# Mutating a minibinder against a bacterial phosphohistidine phosphatase

The target is a bacterial phosphohistidine phosphatase.

Target sequence: MSSTTKTVLILRHAKSSWDTPSISDKDRPLNSRGQRDAPKVGQLLIEEQLVPDLILTSSAKRARQTANLVVGSSQYAHGITEVSQFYLAQPLAYMSYLSDLPDHYSRVMVIGHNPGLELLIDELTGCHETMPTAALAQVCLPIDNWPEILSLNNKNRGQLIRLWRPKETFIQ

Starting binder: MRLSRKELSILEKLFFALWRFVIFYRSEGGSFMSEKEEDIIFKLLERIWDEIQSLKRENKGGDDDERV

The two are predicted to dock like this:
């Protein structure tokens, strides 16, 4: 039994607060809009049958809060893994971490920040897409094993299956 | 003030250059910025990025506002 694909769900943290200027960037929390949008991502995961088997989040508070709210509104049954290397990270940080994953993980969510996430989609798929806060991208990778993510090229590139943006998806 | 699509594209490239420089500086353990200055820069980068995307959405109102 072999898998010929892996799925990476790429989630930009939900909207954060700017209300308290003295708080460091890493500790900025979600604002009220972000608190409303993040659970809707969890609901979307159920509706689309995309609940991941692993959630990896940036250690930034806004990302951790997004992850917790997504978990609370989804059927995700595991702990959330914080990855400090994802804070304001470039694509290689995400890809390197994913390359070390056990191969039994087949659908993995990463929660992080722009522009790194937009560049990651481009690196994996060649697609140039914008990701507002709480946007979710579904990327299919033609790999059996996670280390292969570092060897993708123009002939063996991933595919952007869907991109959900809050204003287009979360009407009402 | 409204920016053309080309001006926004250039602004976005300048932003990416700045962001890559900041990440490089952080990875090399540079010391020309204090921790407080670094935090301010991190806050500005995300805000500038969001503003650029907001301006691009405003310009997508169907008029292809490239000024050449």
């Amino acid at each position: 039994m072999s898998s010929t694909t892996k799925t990476v769900l790429i989630l930009r943290h939900a909207k954060s607060s700017w209300d308290t200027p003295s708080i460091s960037d890493k500790d900025r929390p979600l604002n009220s809009r972000g608190q409303r949008d993040a659970p809707k991502v969890g609901q979307l995961l159920i509706e689309e049958q995309l609940v991941p088997d692993l959630i990896l989040t940036s250690s930034a508070k806004r990302a951790r809060q997004t992850a917790n709210l997504v978990v609370g509104s989804s059927q995700y049954a595991h702990g959330i893994t914080e990855v400090s290397q994802f804070y304001l990270a470039q694509p290689l940080a995400y890809m390197s971490y994913l390359s070390d994953l056990p191969d039994h993980y087949s659908r993995v969510m990463v929660i992080g920040h722009n522009p790194g996430l937009e560049l990651l989609i481009d690196e994996l798929t060649g697609c140039h897409e914008t990701m507002p806060t709480a946007a979710l991208a579904q990327v299919c990778l033609p790999i059996d094993n996670w280390p292969e993510i570092l060897s993708l090229n123009n002939k063996n590139r991933g595919q952007l299956i869907r991109l959900w943006r809050p204003k287009e998806t979360f009407i009402q | 003030m409204r920016l053309s699509r080309k001006e926004l594209s250039i602004l976005e490239k300048l932003f990416f250059a700045l962001w890559r420089f900041v990440i490089f500086y952080r990875s090399e353990g540079g010391s020309f910025m204090s921790e407080k200055e670094e935090d301010i820069i991190f806050k500005l980068l995300e805000r500038i990025w969001d503003e650029i995307q907001s301006l691009k959405r405003e310009n997508k109102g169907g008029d292809d506002d490239e000024r050449v």

All structures and outcomes here are computed, so statements about binding describe the predicted quality of an interface and rest on no experiment.

## Round 1: D to T at position 39

In the binder's second helix, D39 rests against target S24 and hydrogen-bonds to the backbone of target D25. With threonine there, predicted affinity decreases sharply. No reliable pose emerges, perhaps because the branched, neutral side chain cannot reproduce that bond.

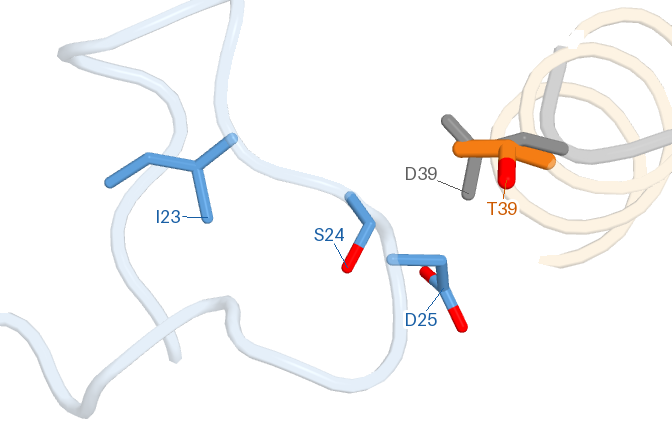
D to T at position 39, overlaid on the earlier pose near target I23, S24 and D25, with the old side chain gray, the new one orange and target residues blue. Here and below, any dashes link polar atoms that lie close in one sampled model; a bond that most other predictions lack is treated as absent in the text.

## Round 2: R to A at position 26

Binder R26, in the first helix, only grazes target Y87 and L88. The alanine variant is inferior by the score. Its placement is uncertain, which the loss of such light contacts hardly explains.

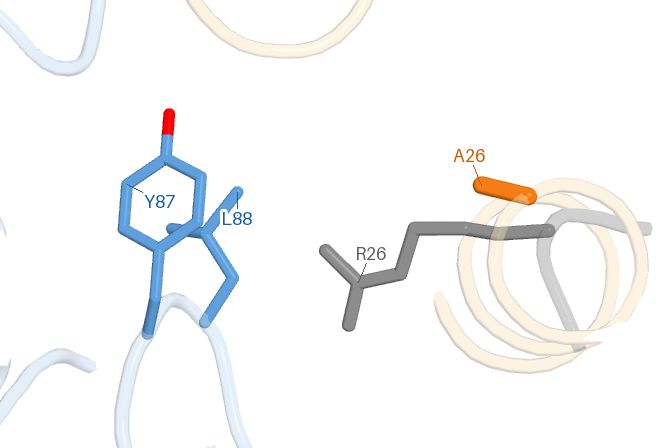
R to A at position 26, near target Y87 and L88.

## Round 3: K to R at position 43, E to Q at 46, R to H at 47

Binder K43 lies against target W18, S24 and D25 and hydrogen-bonds to the backbone of P21 and I23. Binder E46 forms salt bridges with target R12, R28 and R62 and a hydrogen bond with H13, while binder R47 leans on target W18.

The modelled interaction gets much weaker, and no trustworthy pose remains. Removing a negative charge from among arginines is a plausible cause, though any of the mutations could contribute.

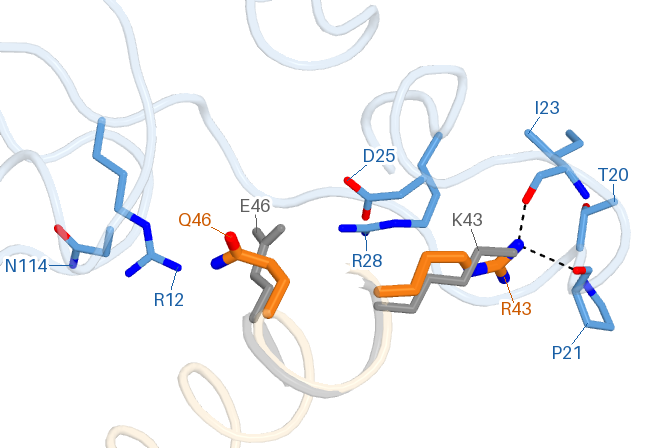
E to Q at position 46 and K to R at 43, with target R12, P21, I23, D25 and R28.

## Round 4: F to H at position 15

Binder F15 sits against target P115. Histidine is computed to be strongly unfavorable. The binder has no dependable placement, possibly because a smaller, polar ring makes a poorer partner for proline.

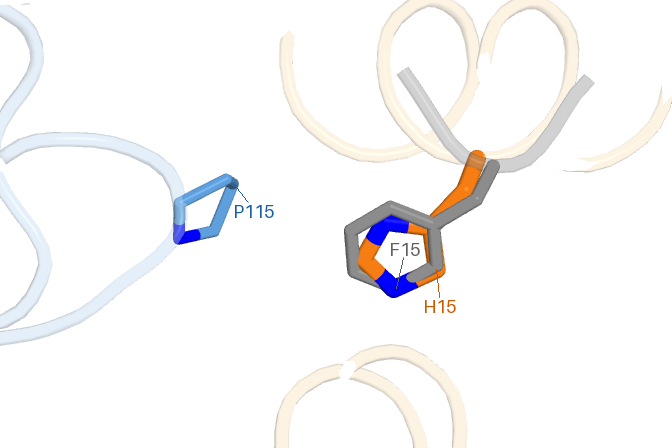
F to H at position 15, beside target P115.

## Round 5: W to P at position 19

From the first helix, binder W19 covers target A89, Q90, P115, G116 and L119. Predicted affinity decreases steeply with proline. The model finds no convincing pose; proline removes a broad aromatic surface and may also distort the helix.

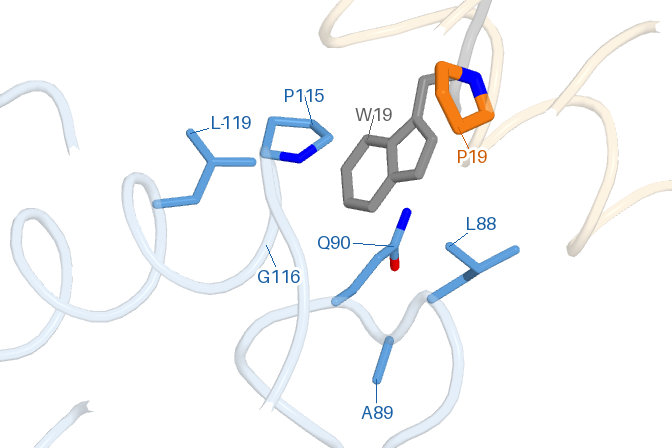
W to P at position 19, overlaid on the earlier pose among target A89, Q90, P115, G116 and L119.

## Round 6: F to I at position 16, I to M at 23, E to L at 28

In the first helix, binder F16 contacts target P115, binder I23 brushes target L88 and Q90, and binder E28 has no steady partner. The variant is far superior by the score and becomes the template, the design on which further mutations are made.

Binder I16 grazes target L119, M23 keeps the same light contacts, and L28 makes no steady ones. Elsewhere, binder W19 gains a hydrogen bond to the target L88 backbone, and binder E46 now meets target H113. Better seating of these existing residues may explain the gain, but no single mutation can be credited.

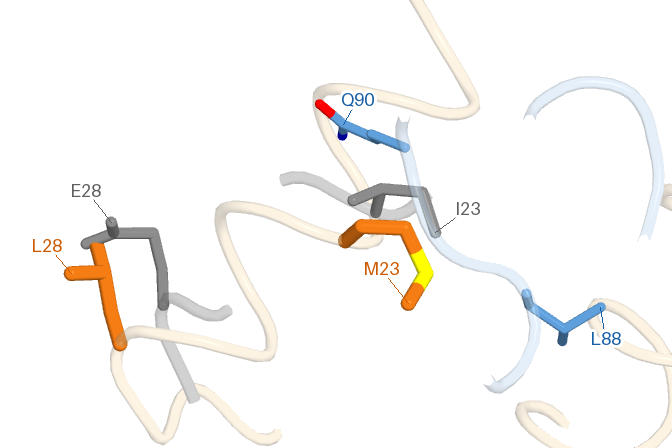
I to M at position 23 and E to L at 28, with target L88 and Q90.

## Round 7: M to R at position 23, F to Y at 42, E to Q at 46

Binder M23 lightly touches target L88 and Q90, and binder F42 lies against target D25, Y87 and L88. Binder E46 now pairs with target R12 and R62 and contacts H13, H113 and the N114 backbone.

Together the mutations are computed to be highly unfavorable. The binder adopts another pose, with its R23 forming salt bridges to target D122 and E123, near the like-charged R157. Binder Y42 has no steady contact, and Q46 just reaches target Q90. The new salt bridges apparently cannot replace the original interface.

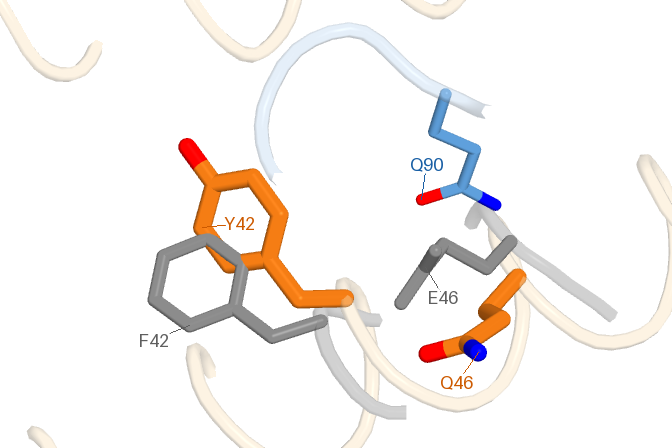
E to Q at position 46 and F to Y at 42, near target Q90, with the old binder overlaid on the new pose.

## Round 8: L to F at position 45, R to V at 47, D to I at 50

Binder L45 skims target L88, binder R47 rests on target W18, and binder D50 forms a salt bridge with target R12. The modelled interaction gets considerably weaker.

Binder V47 still meets target W18, but F45 has no steady partner and I50 scarcely reaches target R12. Binder E46 also loses target H113 and N114, so disturbing this neighbor may be part of the cost.

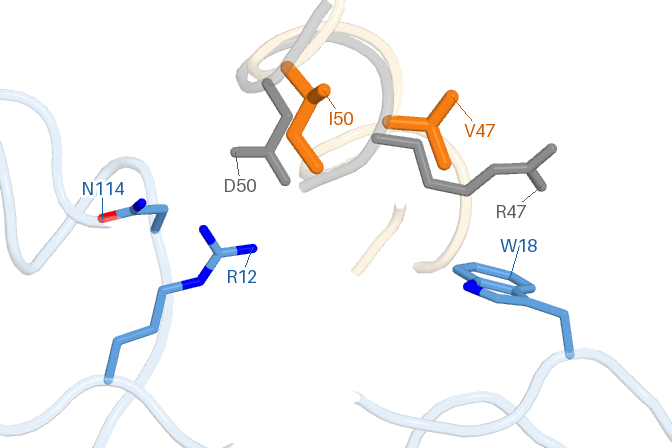
R to V at position 47 and D to I at 50, with target R12, W18 and N114.

## Round 9: F to L at position 42, K to L at 43

Binder F42 contacts target D25, Y87 and L88, while binder K43 lies along the target loop from W18 to D25. With both leucines, predicted affinity decreases greatly.

Binder L42 keeps only target L88. Binder L43 touches target W18 and D25 but cannot make lysine's hydrogen bonds, and binder D39 loses target S24. This edge of the interface seems to loosen.

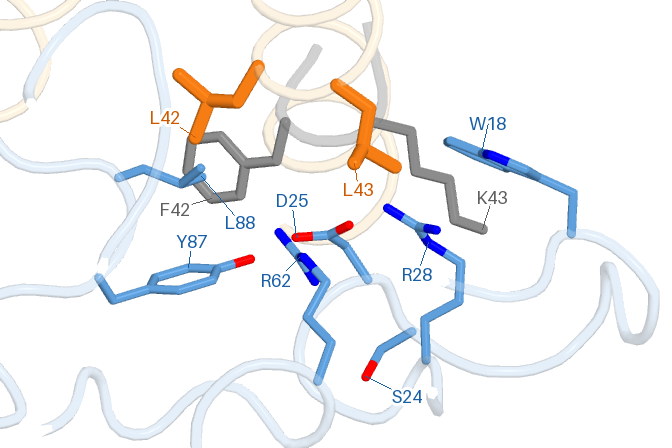
K to L at position 43 and F to L at 42, with target W18, S24, D25, Y87 and L88.

## Round 10: K to V at position 43, D to T at 50, R to E at 67

Binder K43 bonds to the target backbone, binder D50 pairs with target R12, and R67, in the binder's tail, has no steady contact. The variant is about level by the score, and the template stays.

The pose shifts: binder V43 touches only target W18, T50 and E67 have no steady partners, and binder W19 gains target P91. The lysine's bonds and the aspartate's salt bridge thus look dispensable, at least in this pose.

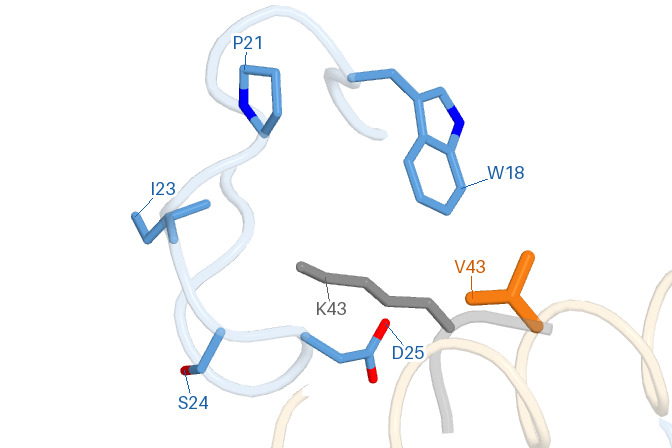
K to V at position 43, with target W18, P21, I23, S24 and D25.

## Round 11: W to S at position 19, K to Y at 43, W to Y at 49

Binder W19 covers the patch around target P115, and binder K43 lies by target W18. Binder W49 sits against target N114, P115 and E118, hydrogen-bonding to the last.

The modelled interaction gets far weaker, leaving no credible pose. Losing both tryptophans probably strips away much of the buried surface, though their separate contributions are unresolved.

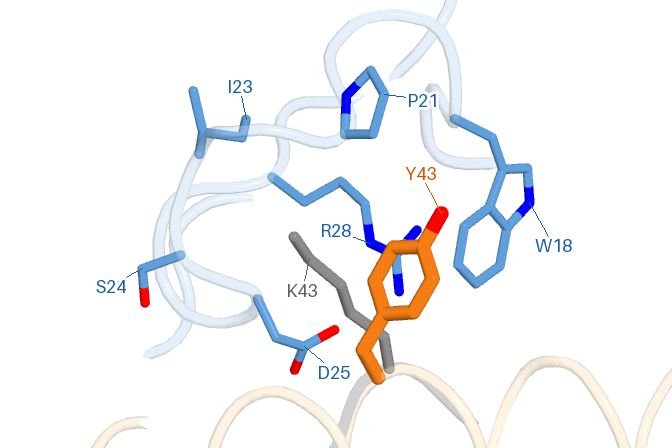
K to Y at position 43, with target W18, S24, D25 and R28.

## Round 12: L to F at position 45, E to S at 46

Binder L45 grazes target L88, and binder E46 reaches target R12, R62, H13 and H113. This pair is computed to be unfavorable. Neither new side chain makes steady contact, and serine is presumably too short and lacks the charge for this basic pocket.

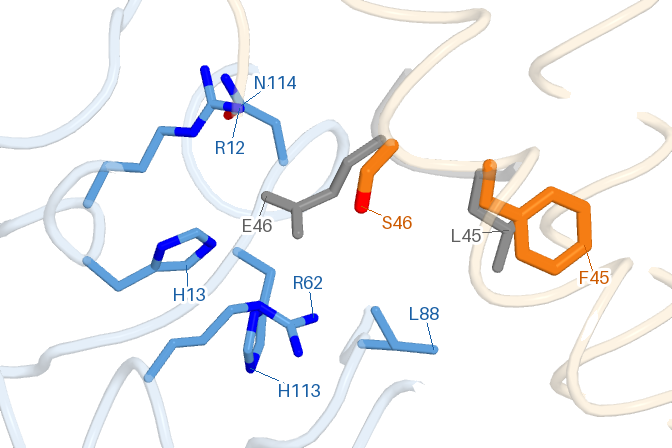
E to S at position 46 and L to F at 45, with target R12, H13, R62, L88 and H113.

## Round 13: D to E at position 65

D65, in the binder's tail, has no lasting target contact. Predicted affinity is essentially unchanged, and the template is kept. Glutamate finds no partner either, as might be expected of a conservative change away from the interface.

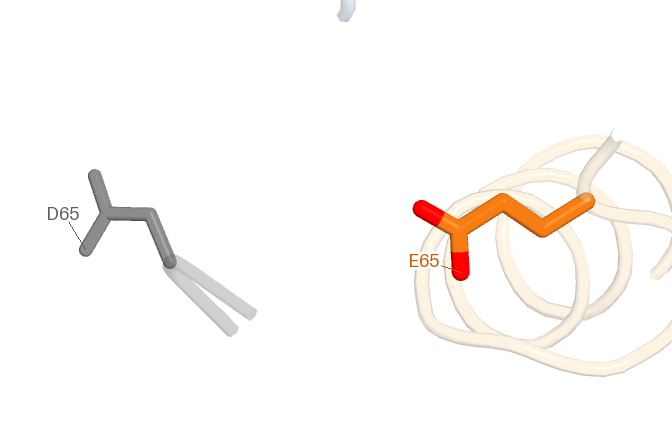
D to E at position 65, with the old binder overlaid on the new pose and no target residue close enough to draw.

## Round 14: D to E at position 39, E to D at 46

Binder D39 bonds to the target D25 backbone, and binder E46 to target R12 and R62. Exchanging the acids is far inferior by the score. No reliable pose survives although charge is conserved, suggesting that length matters at one or both positions.

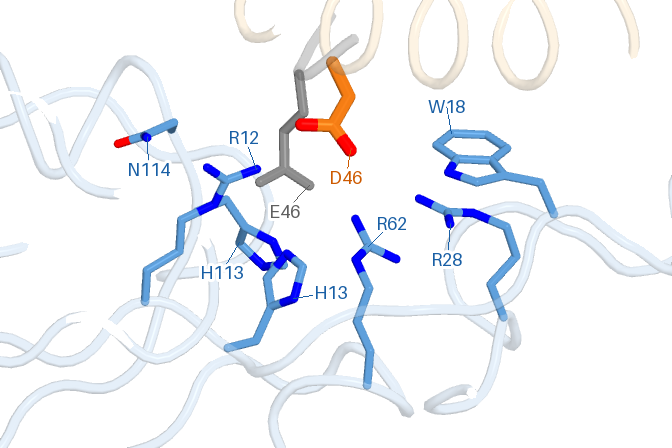
E to D at position 46, with target R12, H13, R28, R62 and H113.

## Round 15: F to Y at position 42, E to Y at 46

Binder F42 meets target D25, Y87 and L88, while binder E46 occupies the basic pocket. With two tyrosines, predicted affinity decreases. Binder Y42 retains only target L88, and Y46 lies against target W18 and L88. This packing seems a poor exchange for the salt bridges.

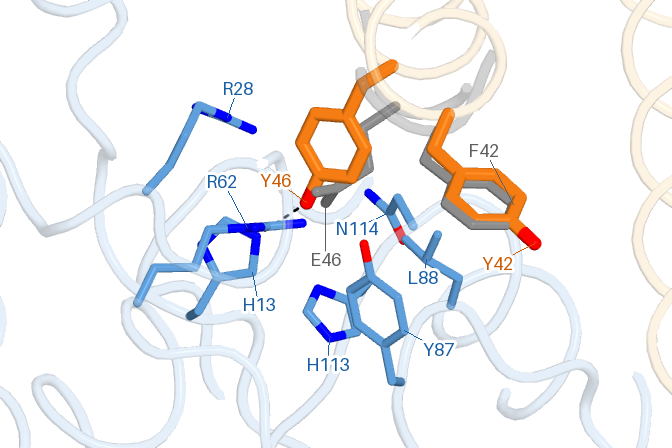
E to Y at position 46 and F to Y at 42, with target H13, R62, Y87, L88 and H113.

## Round 16: R to P at position 47

Binder R47, in the second helix, leans on target W18. With proline the modelled interaction gets stronger, and this variant becomes the template.

Binder P47 keeps the W18 contact, and binder E46 gains a hydrogen bond to target H113, although binder D50 now approaches the like-charged target E118. Proline usually strains a helix, but here it may adjust the neighboring glutamate while presenting its ring to the tryptophan.

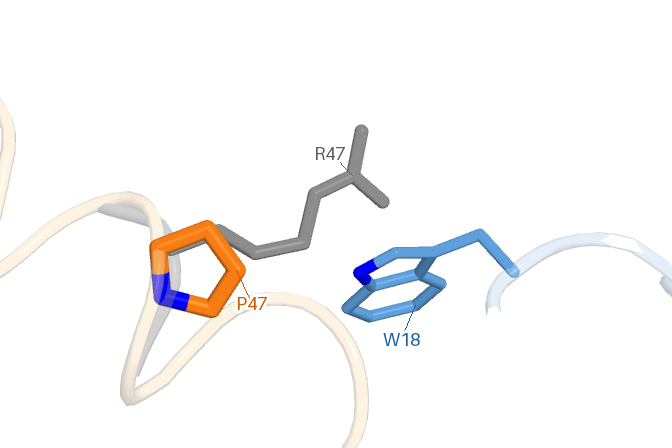
R to P at position 47, against target W18.

## Round 17: F to Y at position 15, E to Q at 46

Binder F15 rests on target P115, and binder E46 engages the target's R12, R62, H13 and H113. The variant is inferior by the score.

Binder Y15 keeps target P115. Binder Q46 hydrogen-bonds to target D25 and R62 and touches W18 and L88, but the salt bridges are gone and both binder tryptophans lose their hydrogen bonds. The missing charge is the likelier culprit.

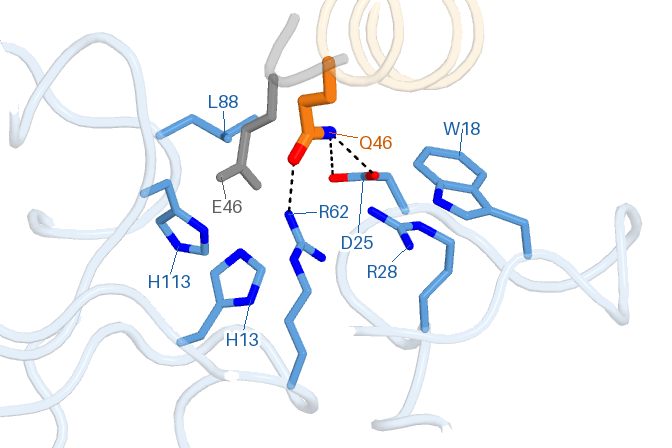
E to Q at position 46, with target H13, W18, D25, R62, L88 and H113.

## Round 18: F to L at position 42, L to I at 45

Binder F42 contacts target D25, Y87 and L88, whereas binder L45 only brushes L88. The pair is computed to be favorable and is carried forward.

Binder L42 keeps target D25 and L88, and I45 fits against target L88 and P115. Binder F15 loses P115, but binder R20 gains a hydrogen bond to target Q90 and R26 settles on target Y87. The two aliphatic side chains probably fit better together. Leucine at 42 also appeared in round 9, so its effect seems to depend on context.

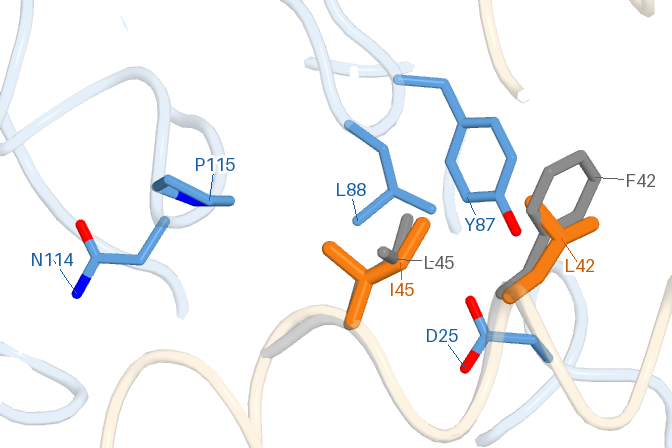
F to L at position 42 and L to I at 45, with target D25, Y87, L88 and P115.

## The best design

The round 18 design is the best overall, far superior to the start by the score, with a confidently predicted interface. It carries the mutations of rounds 6, 16 and 18. Its tail also reaches the target, with binder R67 contacting target K15 and W18, and binder V68 contacting target R12, S16 and T133.

Final binder: MRLSRKELSILEKLFIALWRFVMFYRSLGGSFMSEKEEDIILKLIEPIWDEIQSLKRENKGGDDDERV

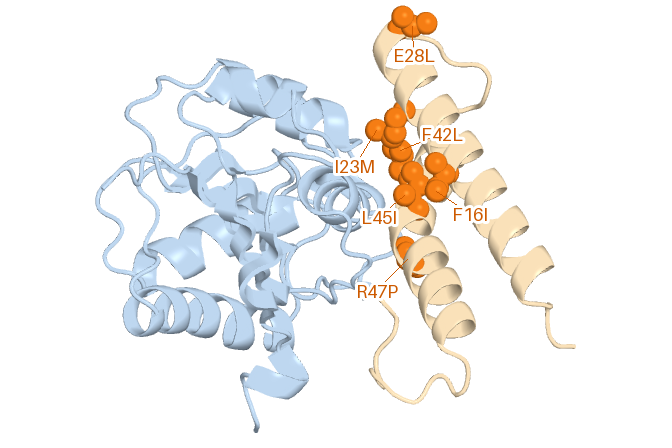
The final complex, with the target pale blue, the binder pale orange and side chains that differ from the start as orange spheres.

## What this target wants

The predictions favor glutamate at binder position 46, reaching target R12, R62, H13 and H113. Every variant replacing it is computed to be unfavorable, though each carries other mutations too. They also favor tryptophans at binder 19 and 49 around target P115, and aspartate at binder 39 against the target D25 backbone.

Around these anchors, the models prefer leucine at binder 42 with isoleucine at 45 against target L88, proline at 47 against target W18, and the combination of binder I16, M23 and L28. Binder F15 and R26 are worth keeping despite their modest contacts, while positions 43, 50 and 65 show some tolerance.

The predictions argue against neutralizing or shortening binder E46, and against histidine at 15, proline at 19, alanine at 26 or threonine at 39. Variants with tyrosine at binder 42 or phenylalanine at 45 also fare poorly in the models, though neither mutation is tested alone.